The target is NADH dehydrogenase [ubiquinone] 1 beta subcomplex subunit 7, from Tetrapoda.

Target sequence: MMIATHQQMNDAQIPYKFRDYCAHHYIMWMKCKRDTYPFSIRGCKHEAHEWQYCEHLDYVMRMKEFERERRLLSRKKRIEEQAKIAIET

Starting minibinder: SKKLVKLIKNPLDEIEEMIEEMEKSGSSEEELDELIDTAEALRAYIIRKRNQAKNPDFSDEAPYLKDYEHYAKIAKKLLKKLKKLKNN

Backbone model:
Amino acid sequence: MMIATHQQMNDAQIPYKFRDYCAHHYIMWMKCKRDTYPFSIRGCKHEAHEWQYCEHLDYVMRMKEFERERRLLSRKKRIEEQAKIAIET
Amino acid sequence: SKKLVKLIKNPLDEIEEMIEEMEKSGSSEEELDELIDTAEALRAYIIRKRNQAKNPDFSDEAPYLKDYEHYAKIAKKLLKKLKKLKNN
Repeated sequence: MMIATHQQMNDAQIPYKFRDYCAHHYIMWMKCKRDTYPFSIRGCKHEAHEWQYCEHLDYVMRMKEFERERRLLSRKKRIEEQAKIAIET
Repeated sequence: SKKLVKLIKNPLDEIEEMIEEMEKSGSSEEELDELIDTAEALRAYIIRKRNQAKNPDFSDEAPYLKDYEHYAKIAKKLLKKLKKLKNN
């Protein structure tokens, strides 16, 4: 579920690669950079960190699900192989 | 660092192992599509980290720039292999 709406992303003209779960953080960071130019590095440290952290968490969640799915698949294959051996003996 | 190994190297190694198994034993189109999606997400993350390492807003990432460049090349290579398997 995305927090930023499709309309909010279009209105902010976000590049396609940043139109993800963390888009609202990206929008807030870009707004901050515009508002604090040319001192945006100091002025927007919080907003930059919020976007970076959100992208990190999104990735970590995706990789945890990948690892979970791999473990479930391995268990399924073991169960099927044991069932096949039992039938053939 | 431990974080880079856990988040990037280990998943890349795992994907490479799965590709080798698929080359030996075959795979369903569904299994292959799911692994491609995972590899794409991993590559996107690595590229994002590489870009952050170049950006002054994220100076804590700068020491790892060469590592991210290295792993991005590996991810690209693995994706090439996966897409070749899908198109056979």

All structures and binding outcomes described here were computed by a model, and none was measured.

The first mutant changed the binder's Gln52 to Tyr, in helix 2, and was predicted to bind worse than the starting design. The glutamine had packed against the target's Trp51 and hydrogen bonded to the target's own Gln52. Tyrosine still touched that glutamine but kept neither interaction, and the binder's Asp57 and Glu14 lost their salt bridges to the target. A bulky ring probably fitted this spot less well than a slender amide.

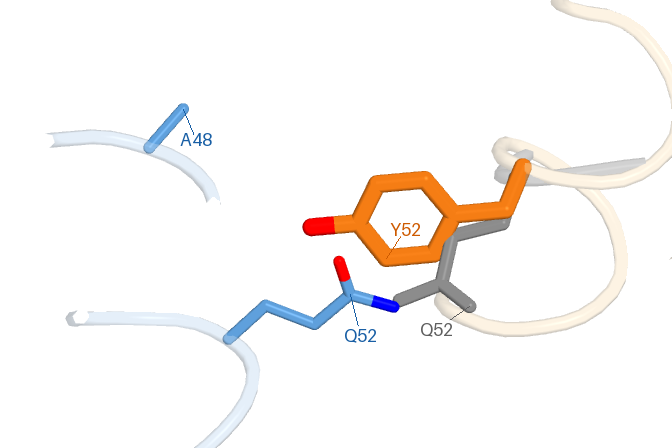
Gln52 to Tyr near the target's Ala48 and Gln52, with the old binder laid onto the new pose, the old side chain in gray, the new one in orange and target residues in blue. Each close-up shows one of several predicted models, with close polar atoms joined by dashes; the text follows the consensus of the predictions, so the two can differ.

Tyr45 to Ile in helix 2, together with Glu61 to His in the loop that follows it, was predicted to be strongly deleterious. Tyr45 had lain against the target's Tyr59 and hydrogen bonded to His56, while Glu61 had hydrogen bonded to the target's Gln52. The model could not place this mutant reliably, so its contacts were unknown, and either edit could have been responsible.

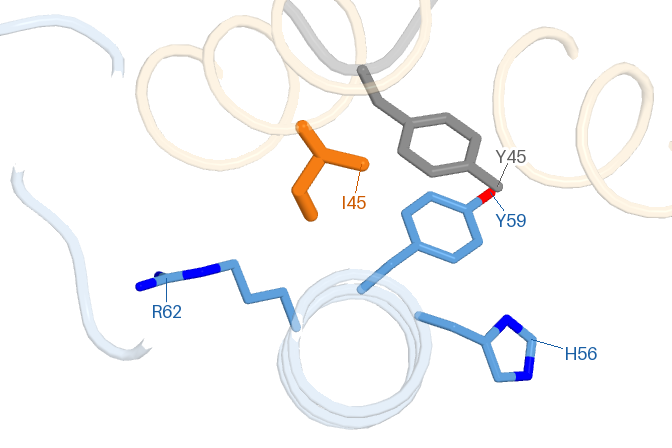
Tyr45 to Ile, shown with the target's His56, Tyr59 and Arg62.

Two edits in helix 2, Arg48 to Leu and Gln52 to Leu, made the binder less likely to bind, by the model. The leucines preserved the packing against the target's Trp51, Glu55 and Gln52, but could form neither the salt bridge to Glu55 nor the hydrogen bond to Gln52. Both replacements of the binder's Gln52 had now removed that hydrogen bond, which suggested that it mattered, although the two edits here could not be separated.

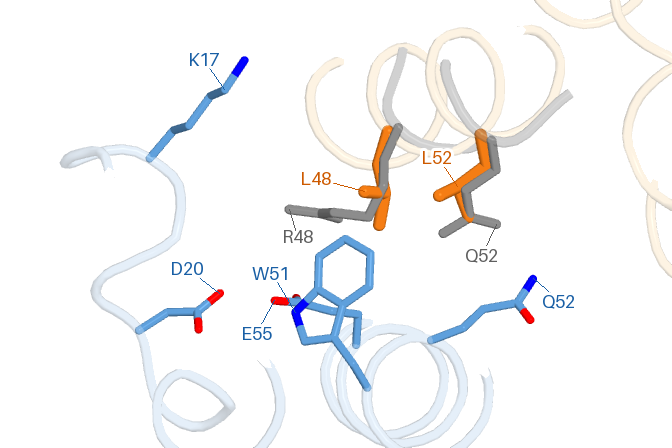
Arg48 to Leu and Gln52 to Leu, with the target's Lys17, Asp20, Trp51, Gln52 and Glu55.

Lys49 to Arg, also in helix 2, was predicted to be neutral. The lysine had only grazed the target's Gln52, whereas arginine packed against it. Elsewhere the binder gained some packing, including on the target's Met63 and Phe66, and lost some on Tyr59 and Ile41. These changes may have cancelled out, and the starting design remained the running best.

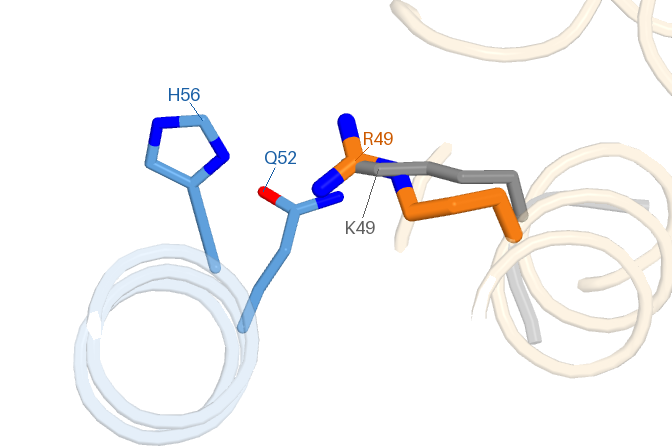
Lys49 to Arg beside the target's Gln52 and His56.

With Glu14 to Gln in helix 1, the mutant was predicted to bind about as well as the running best. Glutamate had rested on the target's Phe66 and Arg70 and formed a salt bridge with the arginine. The uncharged amide made only glancing contact with the area, so this ion pair appeared to contribute little.

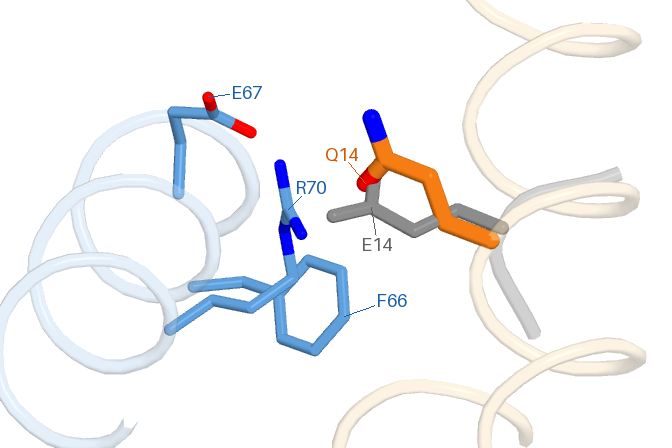
Glu14 to Gln, with the target's Phe66, Glu67 and Arg70.

Asn51 to Asp, in helix 2, was predicted to bind better and became the running best. Asparagine had made no lasting contact, but the similarly sized, negatively charged aspartate formed a salt bridge with the target's Lys17. The binder's Arg48 also engaged that target loop, hydrogen bonding to the Lys17 backbone, packing on Phe18 and pairing with Asp20. The benefit plausibly came from this whole set of interactions, which outweighed some lost packing on the target's Phe66 and Ile41.

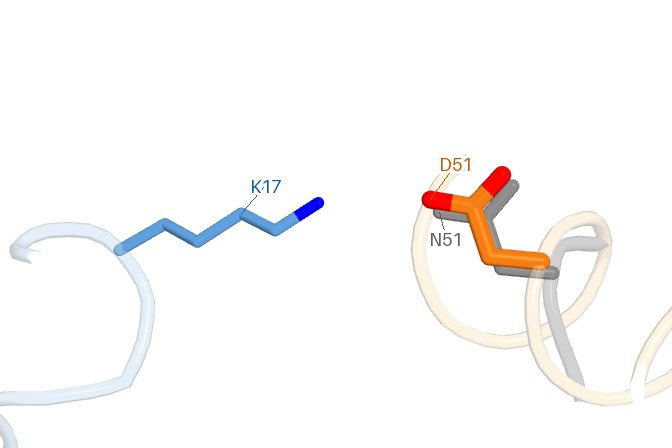
Asn51 to Asp and the target's Lys17.

In the binder's loop, Asp57 to Ser left the mutant about as likely to bind, by the model. Aspartate had packed on the target's Trp29 and paired with Lys33, while the smaller serine merely brushed the surface. The neighbouring Pro56 regained its contact with the target's Ile41, which may have compensated. Like Glu14, Asp57 seemed able to give up its salt bridge at little cost.

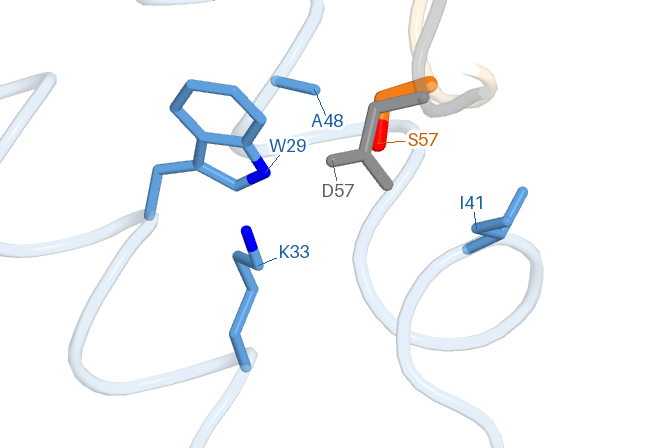
Asp57 to Ser among the target's Trp29, Lys33, Ile41 and Ala48.

A neutral effect was predicted for Leu7 to Glu in helix 1. Leucine had packed against the target's Tyr59, and glutamate traded that contact for a hydrogen bond to His56. A backbone hydrogen bond between this position and Tyr59 survived the edit. The site apparently accepted either a nonpolar or a polar side chain, since each found a partner.

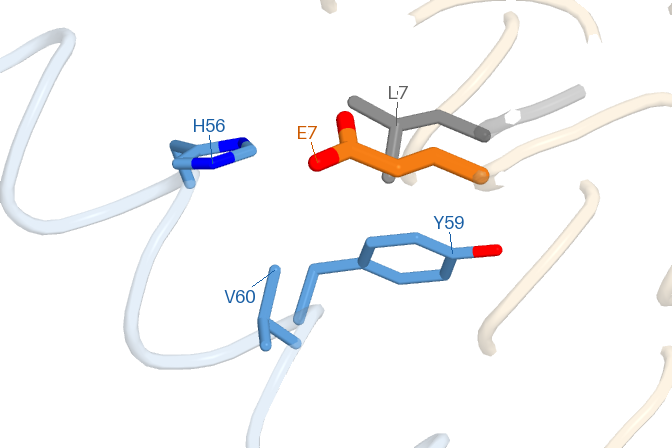
Leu7 to Glu, with the target's His56, Tyr59 and Val60.

The loop edit Asn55 to Lys was predicted to bind neither better nor worse. Asparagine had sat at the fringe of the target's Trp29, and lysine made no consistent contact. With little to lose and no partner for the new charge, the position probably had little influence on the interface.

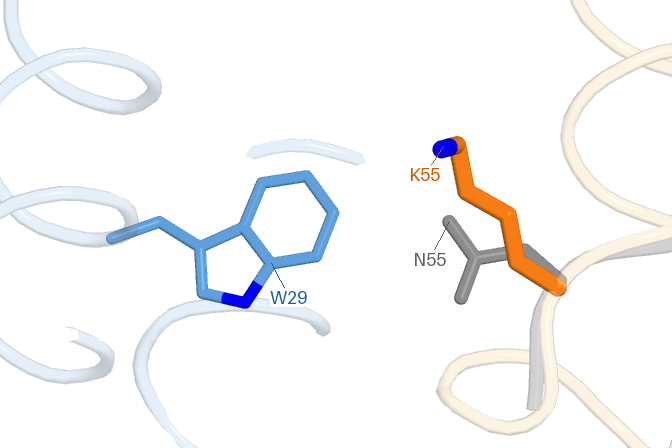
Asn55 to Lys near the target's Trp29.

Changing Leu42 to Val in helix 2 made the binder more likely to bind, by the model, and this mutant, which retained Asp51, became the running best. Leucine had packed on the target's Tyr59, while the shorter valine touched both Tyr59 and Met63. In helix 1, Pro11 and Glu14 gained packing on the target's Met63 and Phe66. Some contacts were lost, including Thr38 on the target's Met63 and the hydrogen bond from Tyr45 to the target's His56. A side chain that branches close to the backbone may have let the helices settle more comfortably against this hydrophobic patch.

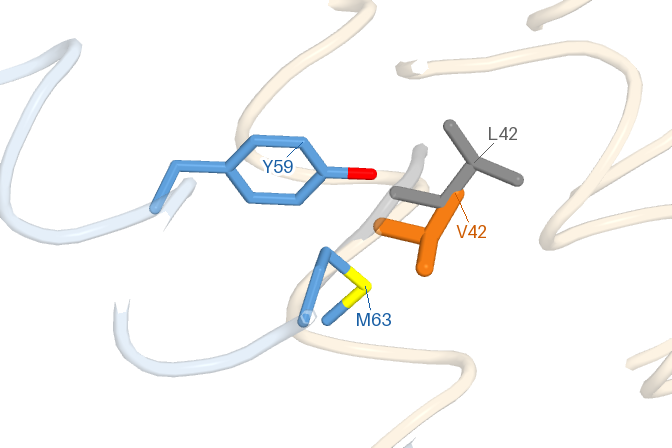
Leu42 to Val, with the target's Tyr59 and Met63.

Glu61 to Lys, in the loop, was predicted to bind far worse. The edit replaced the carboxylate that had hydrogen bonded to the target's Gln52 with a positive charge, and no trustworthy arrangement of the complex emerged. Both mutants lacking Glu61 had now behaved this way, and here no second edit was involved. The glutamate may have anchored the loop through its hydrogen bond, its charge or both.

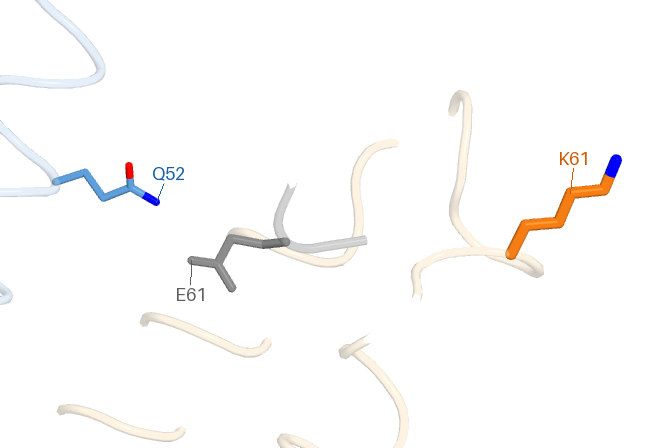
Glu61 to Lys near the target's Gln52, with the mutant laid onto the earlier design's pose.

The next mutant combined Glu14 to Asp in helix 1 with Phe58 to Gln in the loop, and was predicted to be deleterious. Aspartate kept the contact with the target's Phe66. Phe58, however, had nestled among the target's Trp29, Ala48, Trp51 and Gln52, and glutamine held on to none of them. The binder's Arg48 and Gln52 also came away from Trp51, and Asp51 from the target's Lys17. These losses pointed toward the missing ring, though this mutant alone could not establish that.

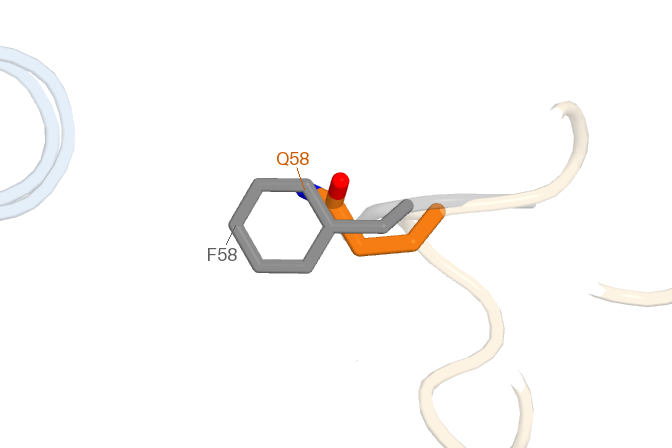
Phe58 to Gln, with the old binder laid onto the new pose and no target residue near enough to draw.

Ile15 to Leu in helix 1, paired with Phe58 to Trp in the loop, left the binder much less likely to bind, by the model. Ile15 had only skimmed the target's Phe66, whereas Phe58 had been well surrounded. Tryptophan is aromatic too, but its larger ring may not have fitted between the target's Trp29 and Trp51. This remained a guess, because the mutant had no dependable pose and carried a second edit.

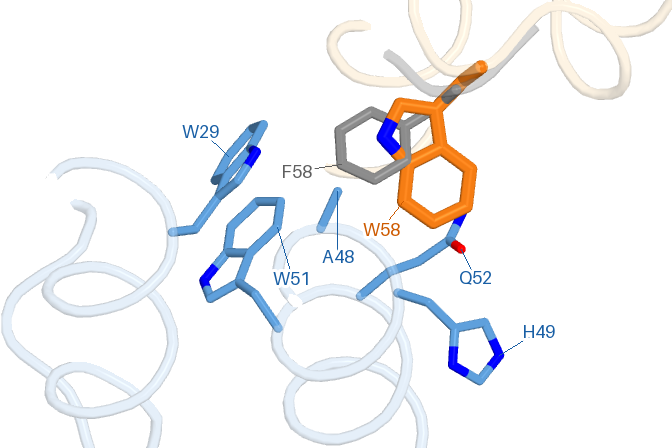
Phe58 to Trp among the target's Trp29, Ala48, His49, Trp51 and Gln52, with the mutant laid onto the earlier design's pose.

Together, Met18 to Glu in helix 1 and Arg48 to Met in helix 2 were predicted to be neutral. Position 18 exchanged packing on the target's Phe66 and Arg70 for a salt bridge to Arg70. Methionine at 48 kept the packing on the target's Trp51 and Glu55 but lost the ion pair with Glu55. A gain may have masked a loss, or Arg48 may have contributed mainly through its long aliphatic stem. The latter would make Gln52 to Leu the likelier cause of the earlier double leucine result.

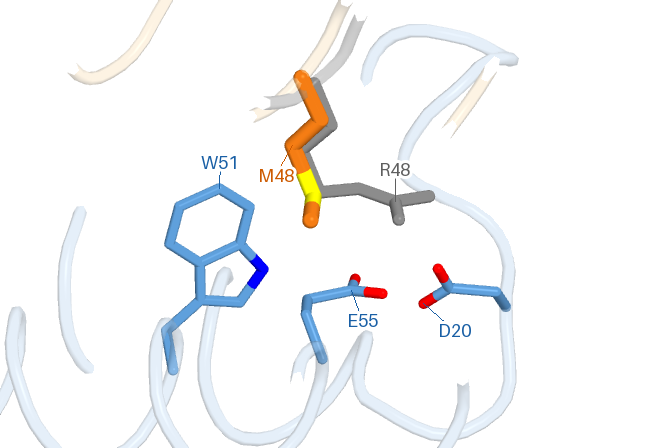
Arg48 to Met, with the target's Asp20, Trp51 and Glu55.

On its own, the loop edit Phe58 to Ser was predicted to bind worse. The small polar side chain lost the ring's contacts with the target's Trp29, Ala48, Trp51 and Gln52. As in the mutant with glutamine here, the binder's Asp51 parted from the target's Lys17, and the binder's Gln52 from Trp51. Removing the ring was therefore enough to lower the prediction, probably because it helped seat this whole end of the binder.

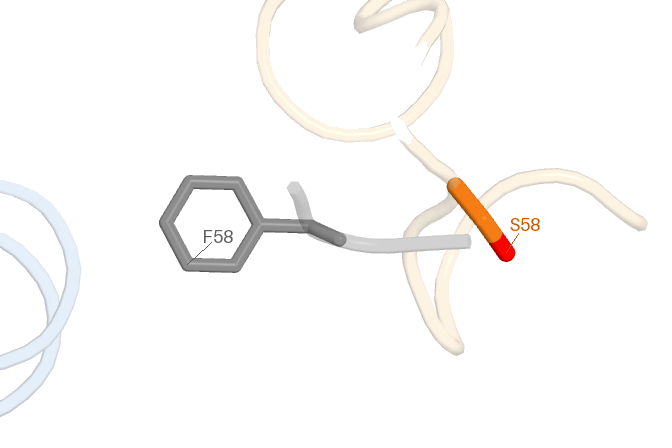
Phe58 to Ser, with the old binder laid onto the new pose and no target residue within drawing range.

Glu21 to Asp in helix 1 and Val42 to Ile in helix 2 gave a mutant that was about as likely to bind as the running best, by the model. Position 21 lost only faint contact with the target's Arg70 and Lys77. Isoleucine, which branches where valine does, packed on the same Tyr59 and Met63, suggesting that shape mattered more than size. Asp51 lost its salt bridge while Arg48 picked up contacts with the target's Lys17 and Phe18, so that target loop could apparently be held in more than one way.

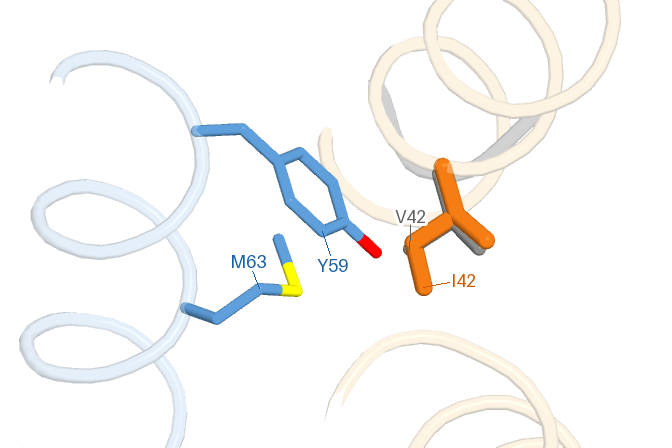
Val42 to Ile, with the target's Tyr59 and Met63.

No change in binding was predicted for Lys83 to Arg in helix 3. Neither side chain had a steady contact with the target, and the edit preserved the positive charge, so there was little reason for the interface to respond.

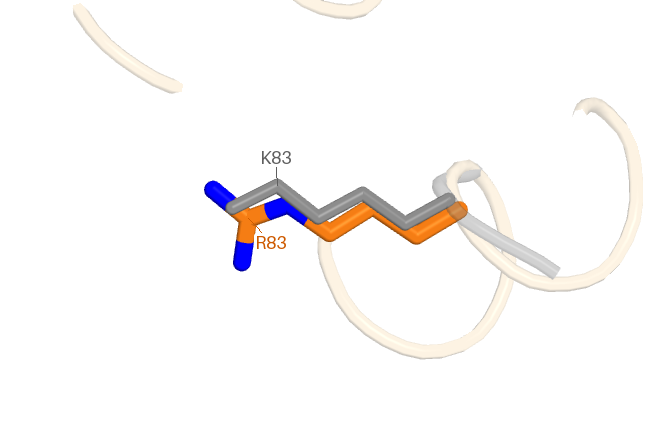
Lys83 to Arg, with no target residue close enough to be shown.

Glu34 to Met in helix 2, made with Asp60 to Glu in the loop, was predicted to be beneficial, and the mutant became the running best. Glu34 had made no stable contact, whereas methionine packed against the target's Phe66, Glu69 and Leu73. It offered a flexible nonpolar side chain and removed a negative charge near Glu69. At position 60, aspartate had scarcely reached the target's Gln52, but the longer glutamate hydrogen bonded to His49. The binder's Glu30 also gained a salt bridge to the target's Lys76. Either edit, or both, could have produced the gain.

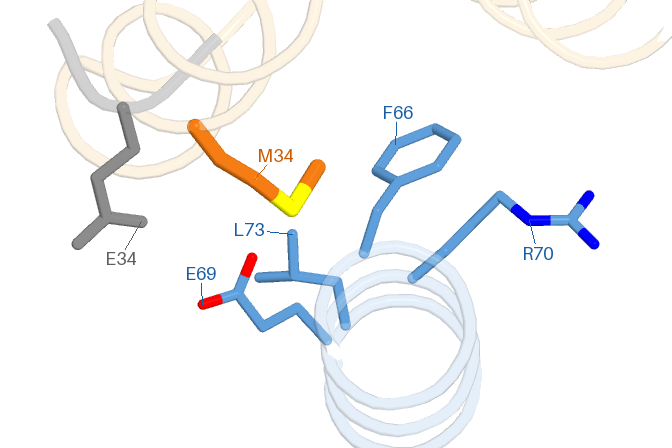
Glu34 to Met, with the target's Phe66, Glu69, Arg70 and Leu73.

That mutant was the best design overall. It carried Glu34 to Met, Leu42 to Val, Asn51 to Asp and Asp60 to Glu, had a confidently modelled interface, and was predicted to bind far better than the starting design.

Final sequence: SKKLVKLIKNPLDEIEEMIEEMEKSGSSEEELDMLIDTAEAVRAYIIRKRDQAKNPDFSEEAPYLKDYEHYAKIAKKLLKKLKKLKNN

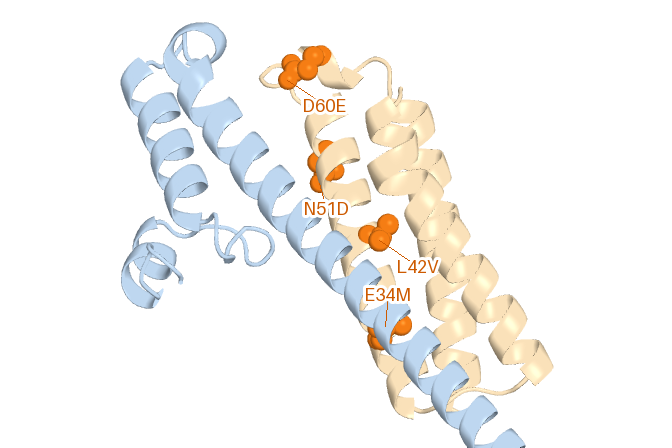
The whole final complex, with the target in pale blue, the binder in pale orange and the side chains that differ from the start as orange spheres.

For this target, the predictions favored a binder that laid helix 2 along the target's helical face and anchored the following loop near the target's Trp29, Trp51 and Gln52. That end was the most sensitive. It called for phenylalanine at binder position 58, and for glutamine at 52 and glutamate at 61, both hydrogen bonding to the target's Gln52. Nearby, the model favored aspartate at 51, facing the target's Lys17, and accepted arginine or methionine at 48, against Trp51.

Along the rest of helix 2, the predictions favored a branched hydrophobic residue at 42, valine or apparently isoleucine, against the target's Tyr59 and Met63. Methionine at 34, against the target's Phe66 and Leu73, and glutamate at 60, reaching His49, were favored as a pair. Tyr45 stayed on the target's Tyr59 but was never tested alone. Binder positions 7, 14, 49, 55, 57 and 83 tolerated single edits, even where a salt bridge was lost. The edits to avoid, by the model, were a small polar residue at 58, tyrosine at 52 and a positive charge at 61. Glutamine or tryptophan at 58, leucine at 52 and histidine at 61 were also suspect, though each was tried only alongside another edit.